The binder covers a mostly helical surface of a nicotinamidase-related amidase from Bacillaceae, along with neighbouring loops that carry aromatic side chains. It is a 63-residue minibinder that meets this surface with two helices. All structures here are predictions, and each edit's effect comes from comparing modelled interfaces, with nothing measured.

Target: MSLNKDEPNLPNDIDKSALIFIDVINDFNFADGYELLQHAIPMAERLAKFKKIAKEQNIPVIYVNDHYGNWRYDFRTLVNHCMRNESLGKEVVQQLLPEHGDYHILKPQYSGFFYTPLDLLLDNLNVNKLILTGVSGNMCVQFTANDAYMRGYHLHTPSDAIASRHVEENNKALHLMEKVLKADISPLFYNTE

Starting binder: MDDDFDEELKKKAREQLAYNLANQFAEFLEEVKDMDEEDRIEEIDDFLDFMETMIEEFFEYNR

A model of the two together, with the target as the first chain:
């Protein structure tokens, strides 16, 4: 019988790891955004809990976020935009508000490495293992995982901290990241009892 | 807004994906060259699914 005790799945090499949030600053105001939101809400709850633990362990937290075509925005402006009353994603953003000491990188589209200084930041932080999380598992997360693999990073793509519009798409993406990109897909929180 | 800029950015992203997949294919051939037939077939199926998925999702994303 399980005792429902959640244990955090911390990396063995904490000092070389980073926690990356892909596209979590998001208003979900797009076609099929509501379906993604339903999966992103419980994901955000787990990410907020894990972020707290990661910061206590001095694991860098990096927001890598599409600016959604808003080339004039800085990150604070993007956060405020996604927190407005018209935003479907306000609940997700509220749980994952950037804090003092968090890093943030805006990306134009596709992969978190695509036309961004992410690799330079990771090098400066002496990081070689990415805990890659966020939305969507079958799109920007998978695109970013592919680039990270090609650049030689070790990948943790936790099954309970990545969301897609549909569970089947998410599970397929996780499976392929595990098999082809050699990613660890173990969850952020184990049920140890 | 400048549609030519957006189209050029999509072209660059497509080129990056193509470059990644080509290099992964070369690495894949090295990884499976000494596997027995049954294991190699399974690895080929997974790799082809990965390539198909990356391509399909890329075009859905950039529609």
């Amino acid at each position: 019988m399980s005792l429902n005790k959640d244990e955090p799945n911390l990396p063995n090499d904490i000092d070389k790891s980073a926690l990356i949030f892909i596209d979590v600053i998001n208003d979900f105001n797009f076609a099929d955004g509501y379906e993604l939101l339903q999966h992103a809400i419980p994901m955000a709850e787990r990410l907020a809990k894990f972020k707290k633990i990661a910061k206590e362990q001095n694991i860098p937290v990096i927001y890598v976020n599409d600016h959604y075509g808003n080339w004039r925005y800085d990150f604070r402006t993007l956060v405020n935009h996604c927190m407005r009353n018209e935003s479907l994603g306000k609940e997700v953003v509220q749980q994952l508000l950037p804090e003092h000491g968090d890093y943030h990188i805006l990306k134009p589209q596709y992969s978190g490495f695509f036309y961004t200084p992410l690799d330079l930041l990771l090098d400066n932080l002496n990081v070689n293992k990415l805990i890659l999380t966020g939305v969507s598992g079958n799109m920007c997360v998978q695109f970013t995982a592919n680039d990270a693999y090609m650049r030689g990073y070790h990948l943790h793509t936790p099954s309970d901290a990545i969301a897609s519009r549909h569970v089947e798409e998410n599970n397929k993406a996780l499976h392929l990241m595990e098999k082809v990109l050699k990613a660890d897909i173990s969850p952020l929180f184990y049920n140890t009892e | 807004m400048d549609d030519d800029f957006d189209e050029e950015l999509k072209k660059k992203a497509r080129e990056q994906l193509a470059y990644n997949l080509a290099n992964q294919f070369a690495e894949f051939l090295e990884e499976v060259k000494d596997m027995d037939e049954e294991d190699r077939i399974e690895e080929i199926d997974d790799f082809l699914d990965f390539m198909e998925t990356m391509i399909e999702e890329f075009f859905e994303y950039n529609r």

Each mutant is made from the current lead, the best design so far, which at first is the starting binder. Edits always refer to binder residues.

## Mutant 1: F47W

Problem: What does a larger aromatic in helix 2, F47W, do?

Solution: It underperforms in silico. Tryptophan rests on target V180 just as phenylalanine does, so the larger ring finds no new partner, while binder N20 loses touch with target M150. The extra bulk may disturb how the helices sit.

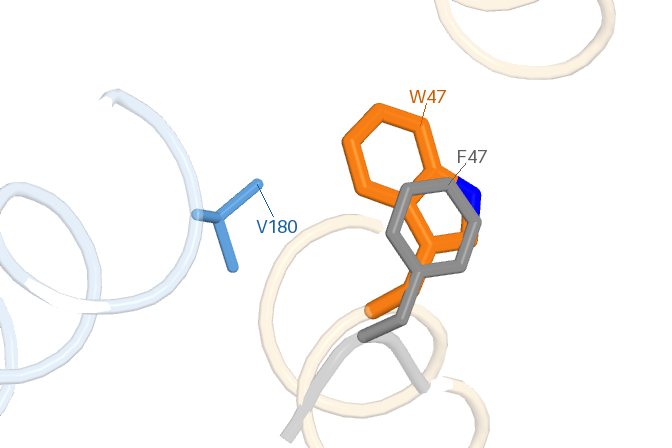
F47W beside target V180, with the old side chain gray, the new one orange and target residues blue. Dashes in these pictures mark polar contacts in a single prediction; some don't hold up in repeat predictions, and the text doesn't count them.

## Mutant 2: L9S/Q16I/E31Q/T53E

Problem: How does L9S/Q16I/E31Q/T53E, spread over both helices, fare?

Solution: It is far inferior by the score, with no reliable placement on the target. In the lead, binder L9 lies against target Q109, F114 and Y115, Q16 against target Y110, and T53 against target L176, while binder E31 pairs with target K182. The edits reduce hydrophobic surface at 9, remove a charge at 31 and add one at 53, but their effects cannot be separated.

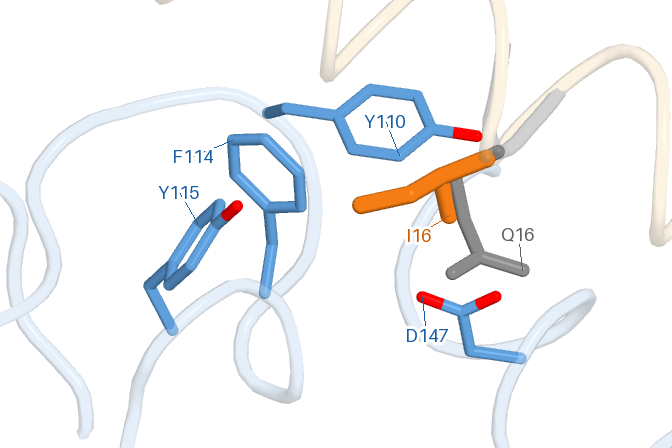
Q16I overlaid on the lead's pose, with target Y110, F114, Y115 and D147.

## Mutant 3: E57I

Problem: What follows when E57I swaps an acid for a hydrophobe?

Solution: The edit is predicted to impair binding. Binder E57 hydrogen-bonds to target N138, despite sitting near the like charge of target E169. Isoleucine touches target N138, M139 and F143 but cannot make that bond, and binder F58 loses target F143. The polar contact seems worth more than the added packing.

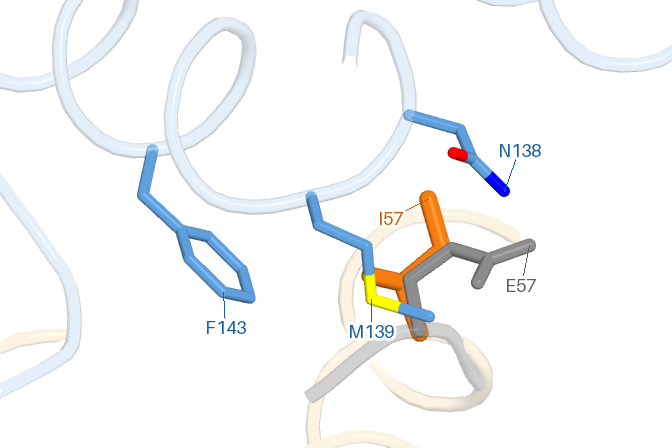
E57I with target N138, M139 and F143.

## Mutant 4: L9E

Problem: What is the effect of a charge in helix 1, L9E?

Solution: This mutant comes out far behind in the prediction, and its position on the target is uncertain. Leucine covers target Q109, F114 and Y115. A carboxylate among those rings would probably give up water without gaining a compensating charge.

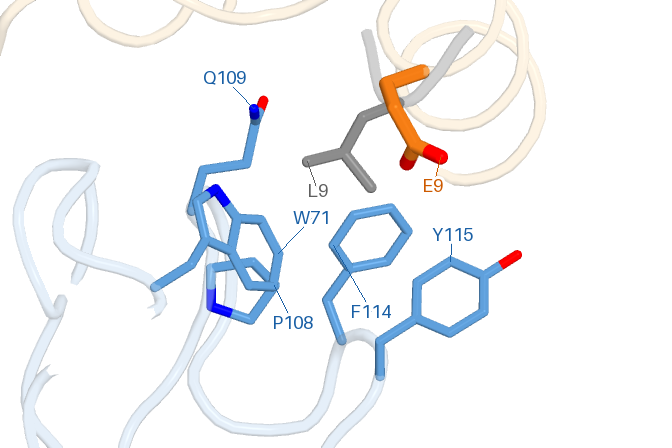
L9E overlaid on the lead's pose, with target W71, Q109, F114 and Y115.

## Mutant 5: E60K

Problem: How does the charge reversal E60K compare?

Solution: It is inferior by the score. Binder E60 lies on target M139 and forms a salt bridge with target R165. Lysine gives up both and pairs with target E169, apparently a poorer trade that also brings a positive charge near the arginine.

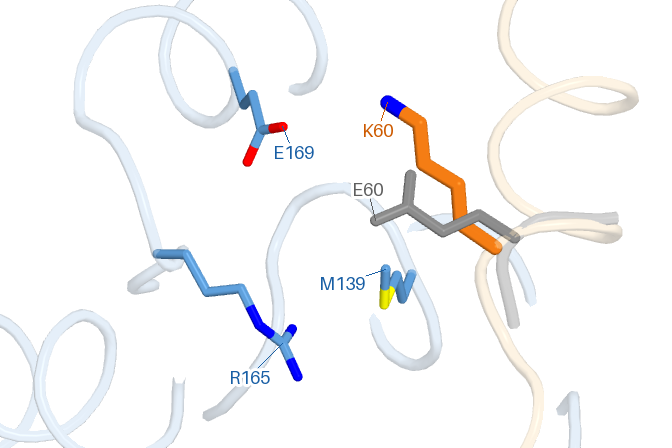
E60K with target M139, R165 and E169.

## Mutant 6: M54F

Problem: What happens with M54F, a ring in place of a flexible chain?

Solution: The mutant underperforms badly in silico, yielding no dependable pose. Binder M54 fits against target Q142, F143 and N146. Methionine can bend to follow that surface, whereas a rigid ring may not fit.

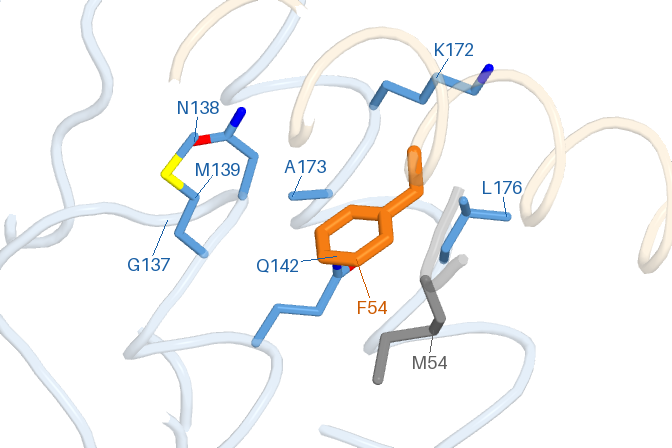
M54F overlaid on the lead's pose, with target M139, Q142 and L176.

## Mutant 7: L9V

Problem: What about a smaller hydrophobe, L9V?

Solution: It comes out behind in the prediction. Valine keeps target Q109 and picks up W71, but misses F114 and Y115. Elsewhere, binder N23 meets target M150, and binder E60 loses its bridge to target R165. Together with L9E, this suggests that the site needs both leucine's nonpolar character and its reach.

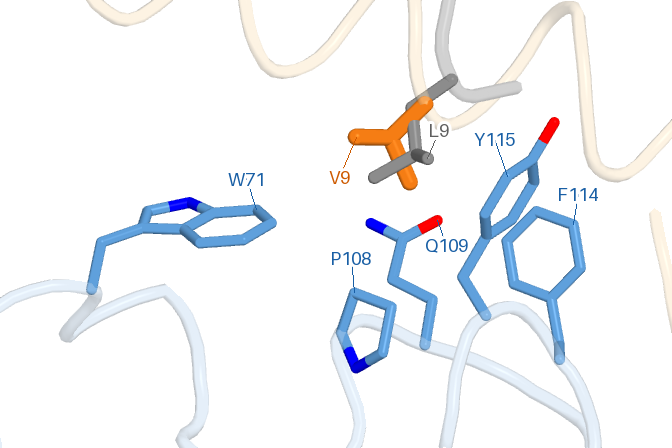
L9V with target W71, Q109, F114 and Y115.

## Mutant 8: F5V/K12M/Q16W/N23Y

Problem: How does helix 1 respond to F5V/K12M/Q16W/N23Y?

Solution: The set is predicted to impair binding severely, and no trustworthy pose emerges. In the lead, binder F5 leans on target W71, K12 on target F114 and Y115, and Q16 on target Y110, while binder N23 only grazes target M150. Losing one ring and crowding in others could each matter.

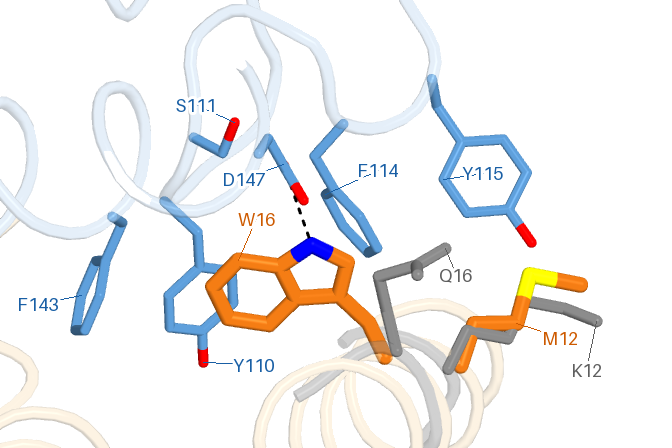
Q16W and K12M with target Y110, F114, Y115 and D147.

## Mutant 9: D46L

Problem: What does replacing a helix 2 acid, D46L, change?

Solution: The prediction is about level, so the lead stays. Aspartate only skims target H175, L176, K179 and V180, and leucine settles against K179. Binder N23 and Q24 gain target M150 and Y149 respectively, while binder L9 loses target Y115. These small changes may cancel.

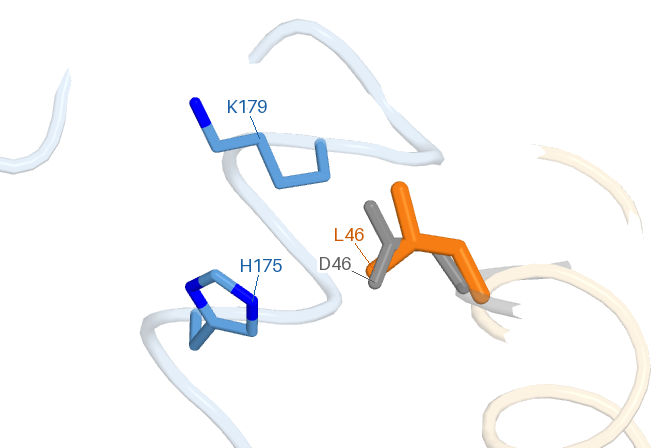
D46L with target H175 and K179.

## Mutant 10: F58Y

Problem: What does the added hydroxyl of F58Y do?

Solution: The mutant is far inferior by the score and cannot be placed with confidence. Binder F58 nestles against target Y110 and F143. That aromatic site plausibly offers neither room nor a hydrogen-bond partner for a hydroxyl.

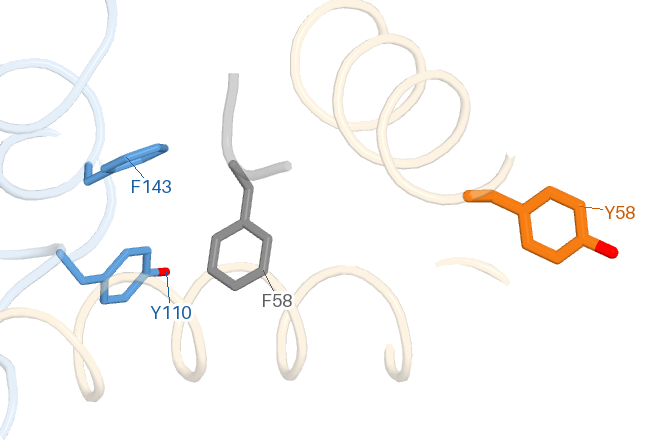
F58Y overlaid on the lead's pose, with target Y110 and F143.

## Mutant 11: T53F

Problem: How does T53F, a ring in place of a small polar residue, fare?

Solution: It outperforms in silico and becomes the current lead. Threonine reaches only target L176, whereas phenylalanine also contacts target N138, Q142, K172 and A173. The ring appears to fill a hollow between target helices, lined partly by the nonpolar stems of polar side chains.

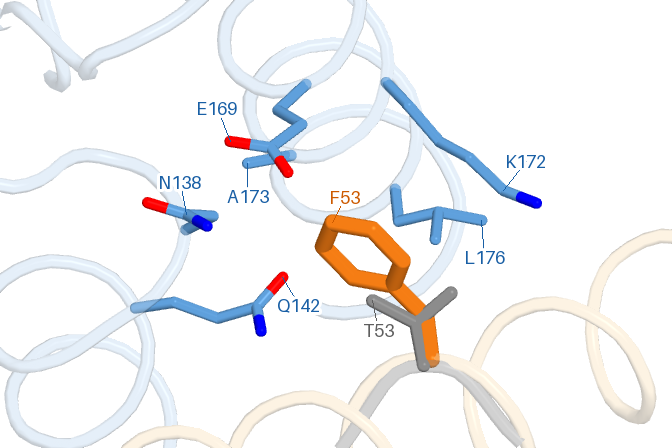
T53F with target N138, Q142, K172, A173 and L176.

## Mutant 12: K12F/Q24I/E27M/F58M

Problem: What comes of adding K12F/Q24I/E27M/F58M to the T53F lead?

Solution: The combination is inferior by the score, and the binder shifts. Binder F12 keeps lysine's partners, target F114 and Y115. Binder I24 and M27 replace hydrogen bonds to target N146 and Y149 with nonpolar contact there, while binder M58 leaves target Y110 and F143 for M139. Binder L17 moves against those vacated rings, but binder Q16 loses target Y110 and binder F50 loses target V180. No single edit can be blamed.

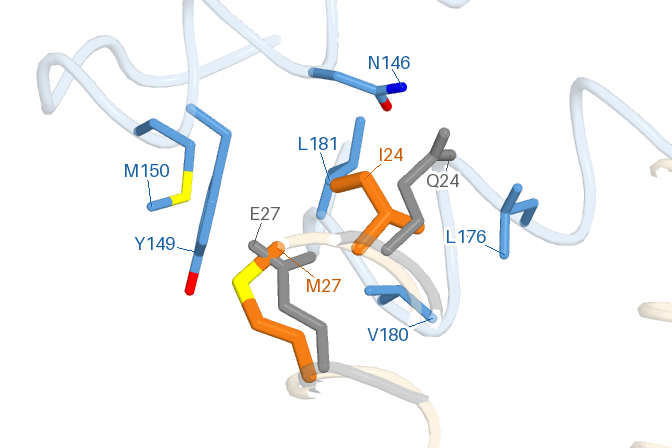
Q24I and E27M, with the old binder laid onto the new pose, beside target N146, Y149, M150 and V180.

## Mutant 13: F53L

Problem: How does an aliphatic side chain, F53L, compare?

Solution: It is predicted to impair binding. Leucine holds target Q142, A173 and L176 but falls short of N138 and K172. Small gains elsewhere, such as binder L9 meeting target W71, do not compensate. The hollow seems to favor the broader ring.

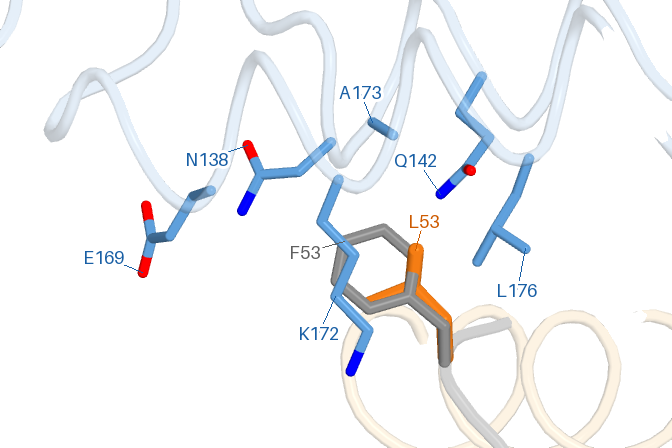
F53L with target N138, Q142, K172, A173 and L176.

## Mutant 14: K12Y/E31K/F53G/Y61W

Problem: What is the result of K12Y/E31K/F53G/Y61W?

Solution: It comes out far behind in the prediction, in a different pose. Binder Y12 hydrogen-bonds to target D147, but K31 loses the bridge to target K182. Binder Y61 had been wedged among target Q109, Y110, M139, C140 and F143, bonded to the Y110 backbone. Binder W61 and G53 make only backbone hydrogen bonds, to target Q109 and R165 respectively. Losing both aromatic anchors is a likely cause, though the edits are not tested separately.

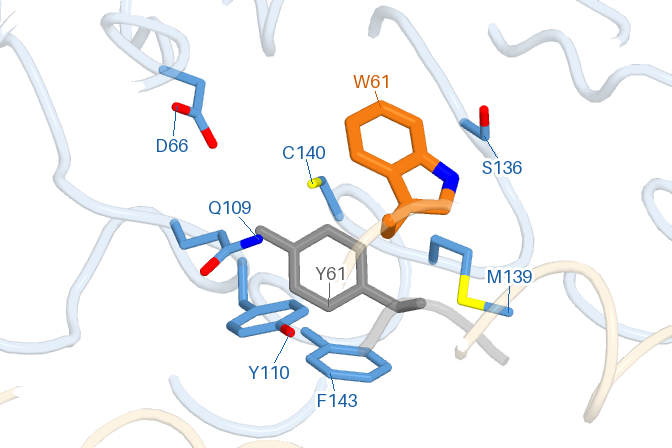
Y61W with target D66, Q109, Y110, M139, C140 and F143.

## Mutant 15: L9W/L17I/F50S/F58Y

Problem: How does the lead take L9W/L17I/F50S/F58Y?

Solution: The mutant underperforms by a wide margin in silico, without a credible pose. It enlarges binder L9, alters L17 at the fringe of target Y110, and removes the F50 ring from target L176, V180 and L181. It also includes F58Y, which alone cost the starting binder heavily, so the other edits cannot be judged.

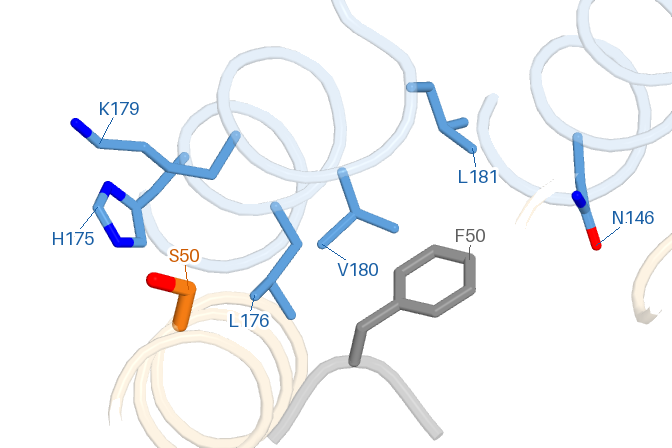
F50S overlaid on the lead's pose, with target L176, V180 and L181.

## Mutant 16: E60D

Problem: What does a shorter acid, E60D, do?

Solution: It roughly ties by the score and is not kept. In this lead, binder E60 touches target M139 without a steady bridge to R165, and aspartate does the same. Alongside E60K, this suggests that charge matters more than length here.

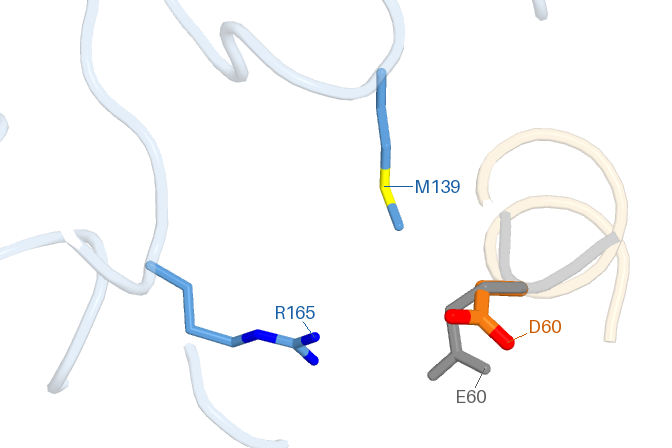
E60D with target M139 and R165.

## Mutant 17: Q24L

Problem: What happens when Q24L makes a helix 1 position nonpolar?

Solution: The edit is predicted to improve binding and joins T53F in the current lead. Glutamine hydrogen-bonds to target N146 and touches M150. Leucine instead lies on target Y149, V180 and L181, and binder L17 gains packing and a backbone hydrogen bond with target Y110. Covering this hydrophobic patch probably outweighs the lost bond. Isoleucine in mutant 12 missed that patch, though other edits cloud the comparison.

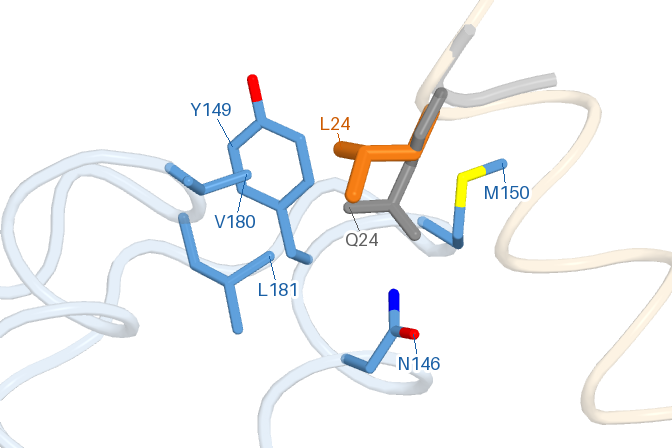
Q24L with target N146, Y149, M150, V180 and L181.

## Mutant 18: D4P/A26K/F28I/D49E

Problem: How does D4P/A26K/F28I/D49E fare on the T53F/Q24L lead?

Solution: It is superior by the score and is carried forward. Positions 4 and 26 make no lasting target contact before or after, and binder I28 just brushes target V180. Binder E49 lies along target K172 and L176, where aspartate hardly reached L176. Binder E43 takes over the bridge to target K182 from binder E31, and binder F47 leaves target V180. Glutamate's extra length may help, but no edit can be credited alone.

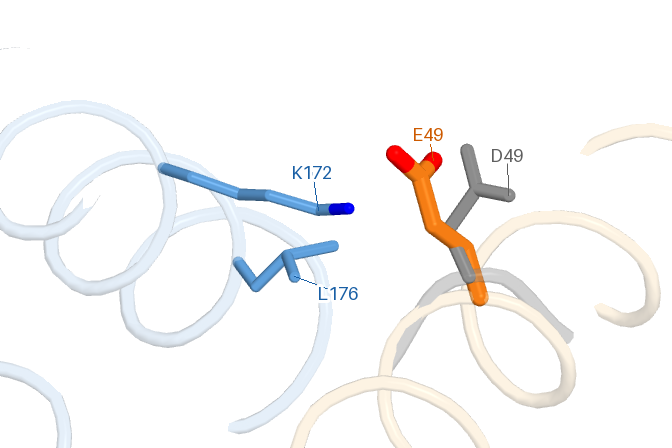
D49E with target K172 and L176.

## What this target wants

The best design, D4P/Q24L/A26K/F28I/D49E/T53F, comes out far ahead of the start in the prediction, with a confidently modelled interface.

Final binder: MDDPFDEELKKKAREQLAYNLANLFKEILEEVKDMDEEDRIEEIDDFLEFMEFMIEEFFEYNR

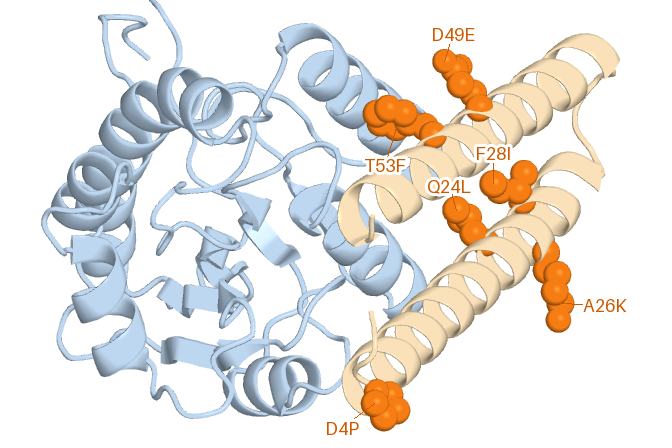
The final complex, with the target pale blue, the binder pale orange and side chains that differ from the start as orange spheres.

On binder helix 1, the predictions favor leucine at 9, against target W71, Q109 and F114, and leucine at 24, over target Y149, M150, V180 and L181. On helix 2, they favor flexible methionine at 54 and phenylalanine at both 53, in the hollow beside target L176, and 58, against target Y110 and F143. Binder F50 and Y61 also make broad contacts, with Y61 hydrogen-bonding to target D66, although neither was edited alone.

Around this core, the predictions favor a hydrogen-bonding side chain at 57 for target N138 and an acid at 60 near target R165. Binder acids at 43, 46 and 49 meet target K182, K179 and K172, though leucine does about as well at 46.

The modelled results argue against a charged or shorter residue at 9, tryptophan at 47, a smaller side chain at 53, a rigid ring at 54, isoleucine at 57, a hydroxyl at 58 and a positive charge at 60.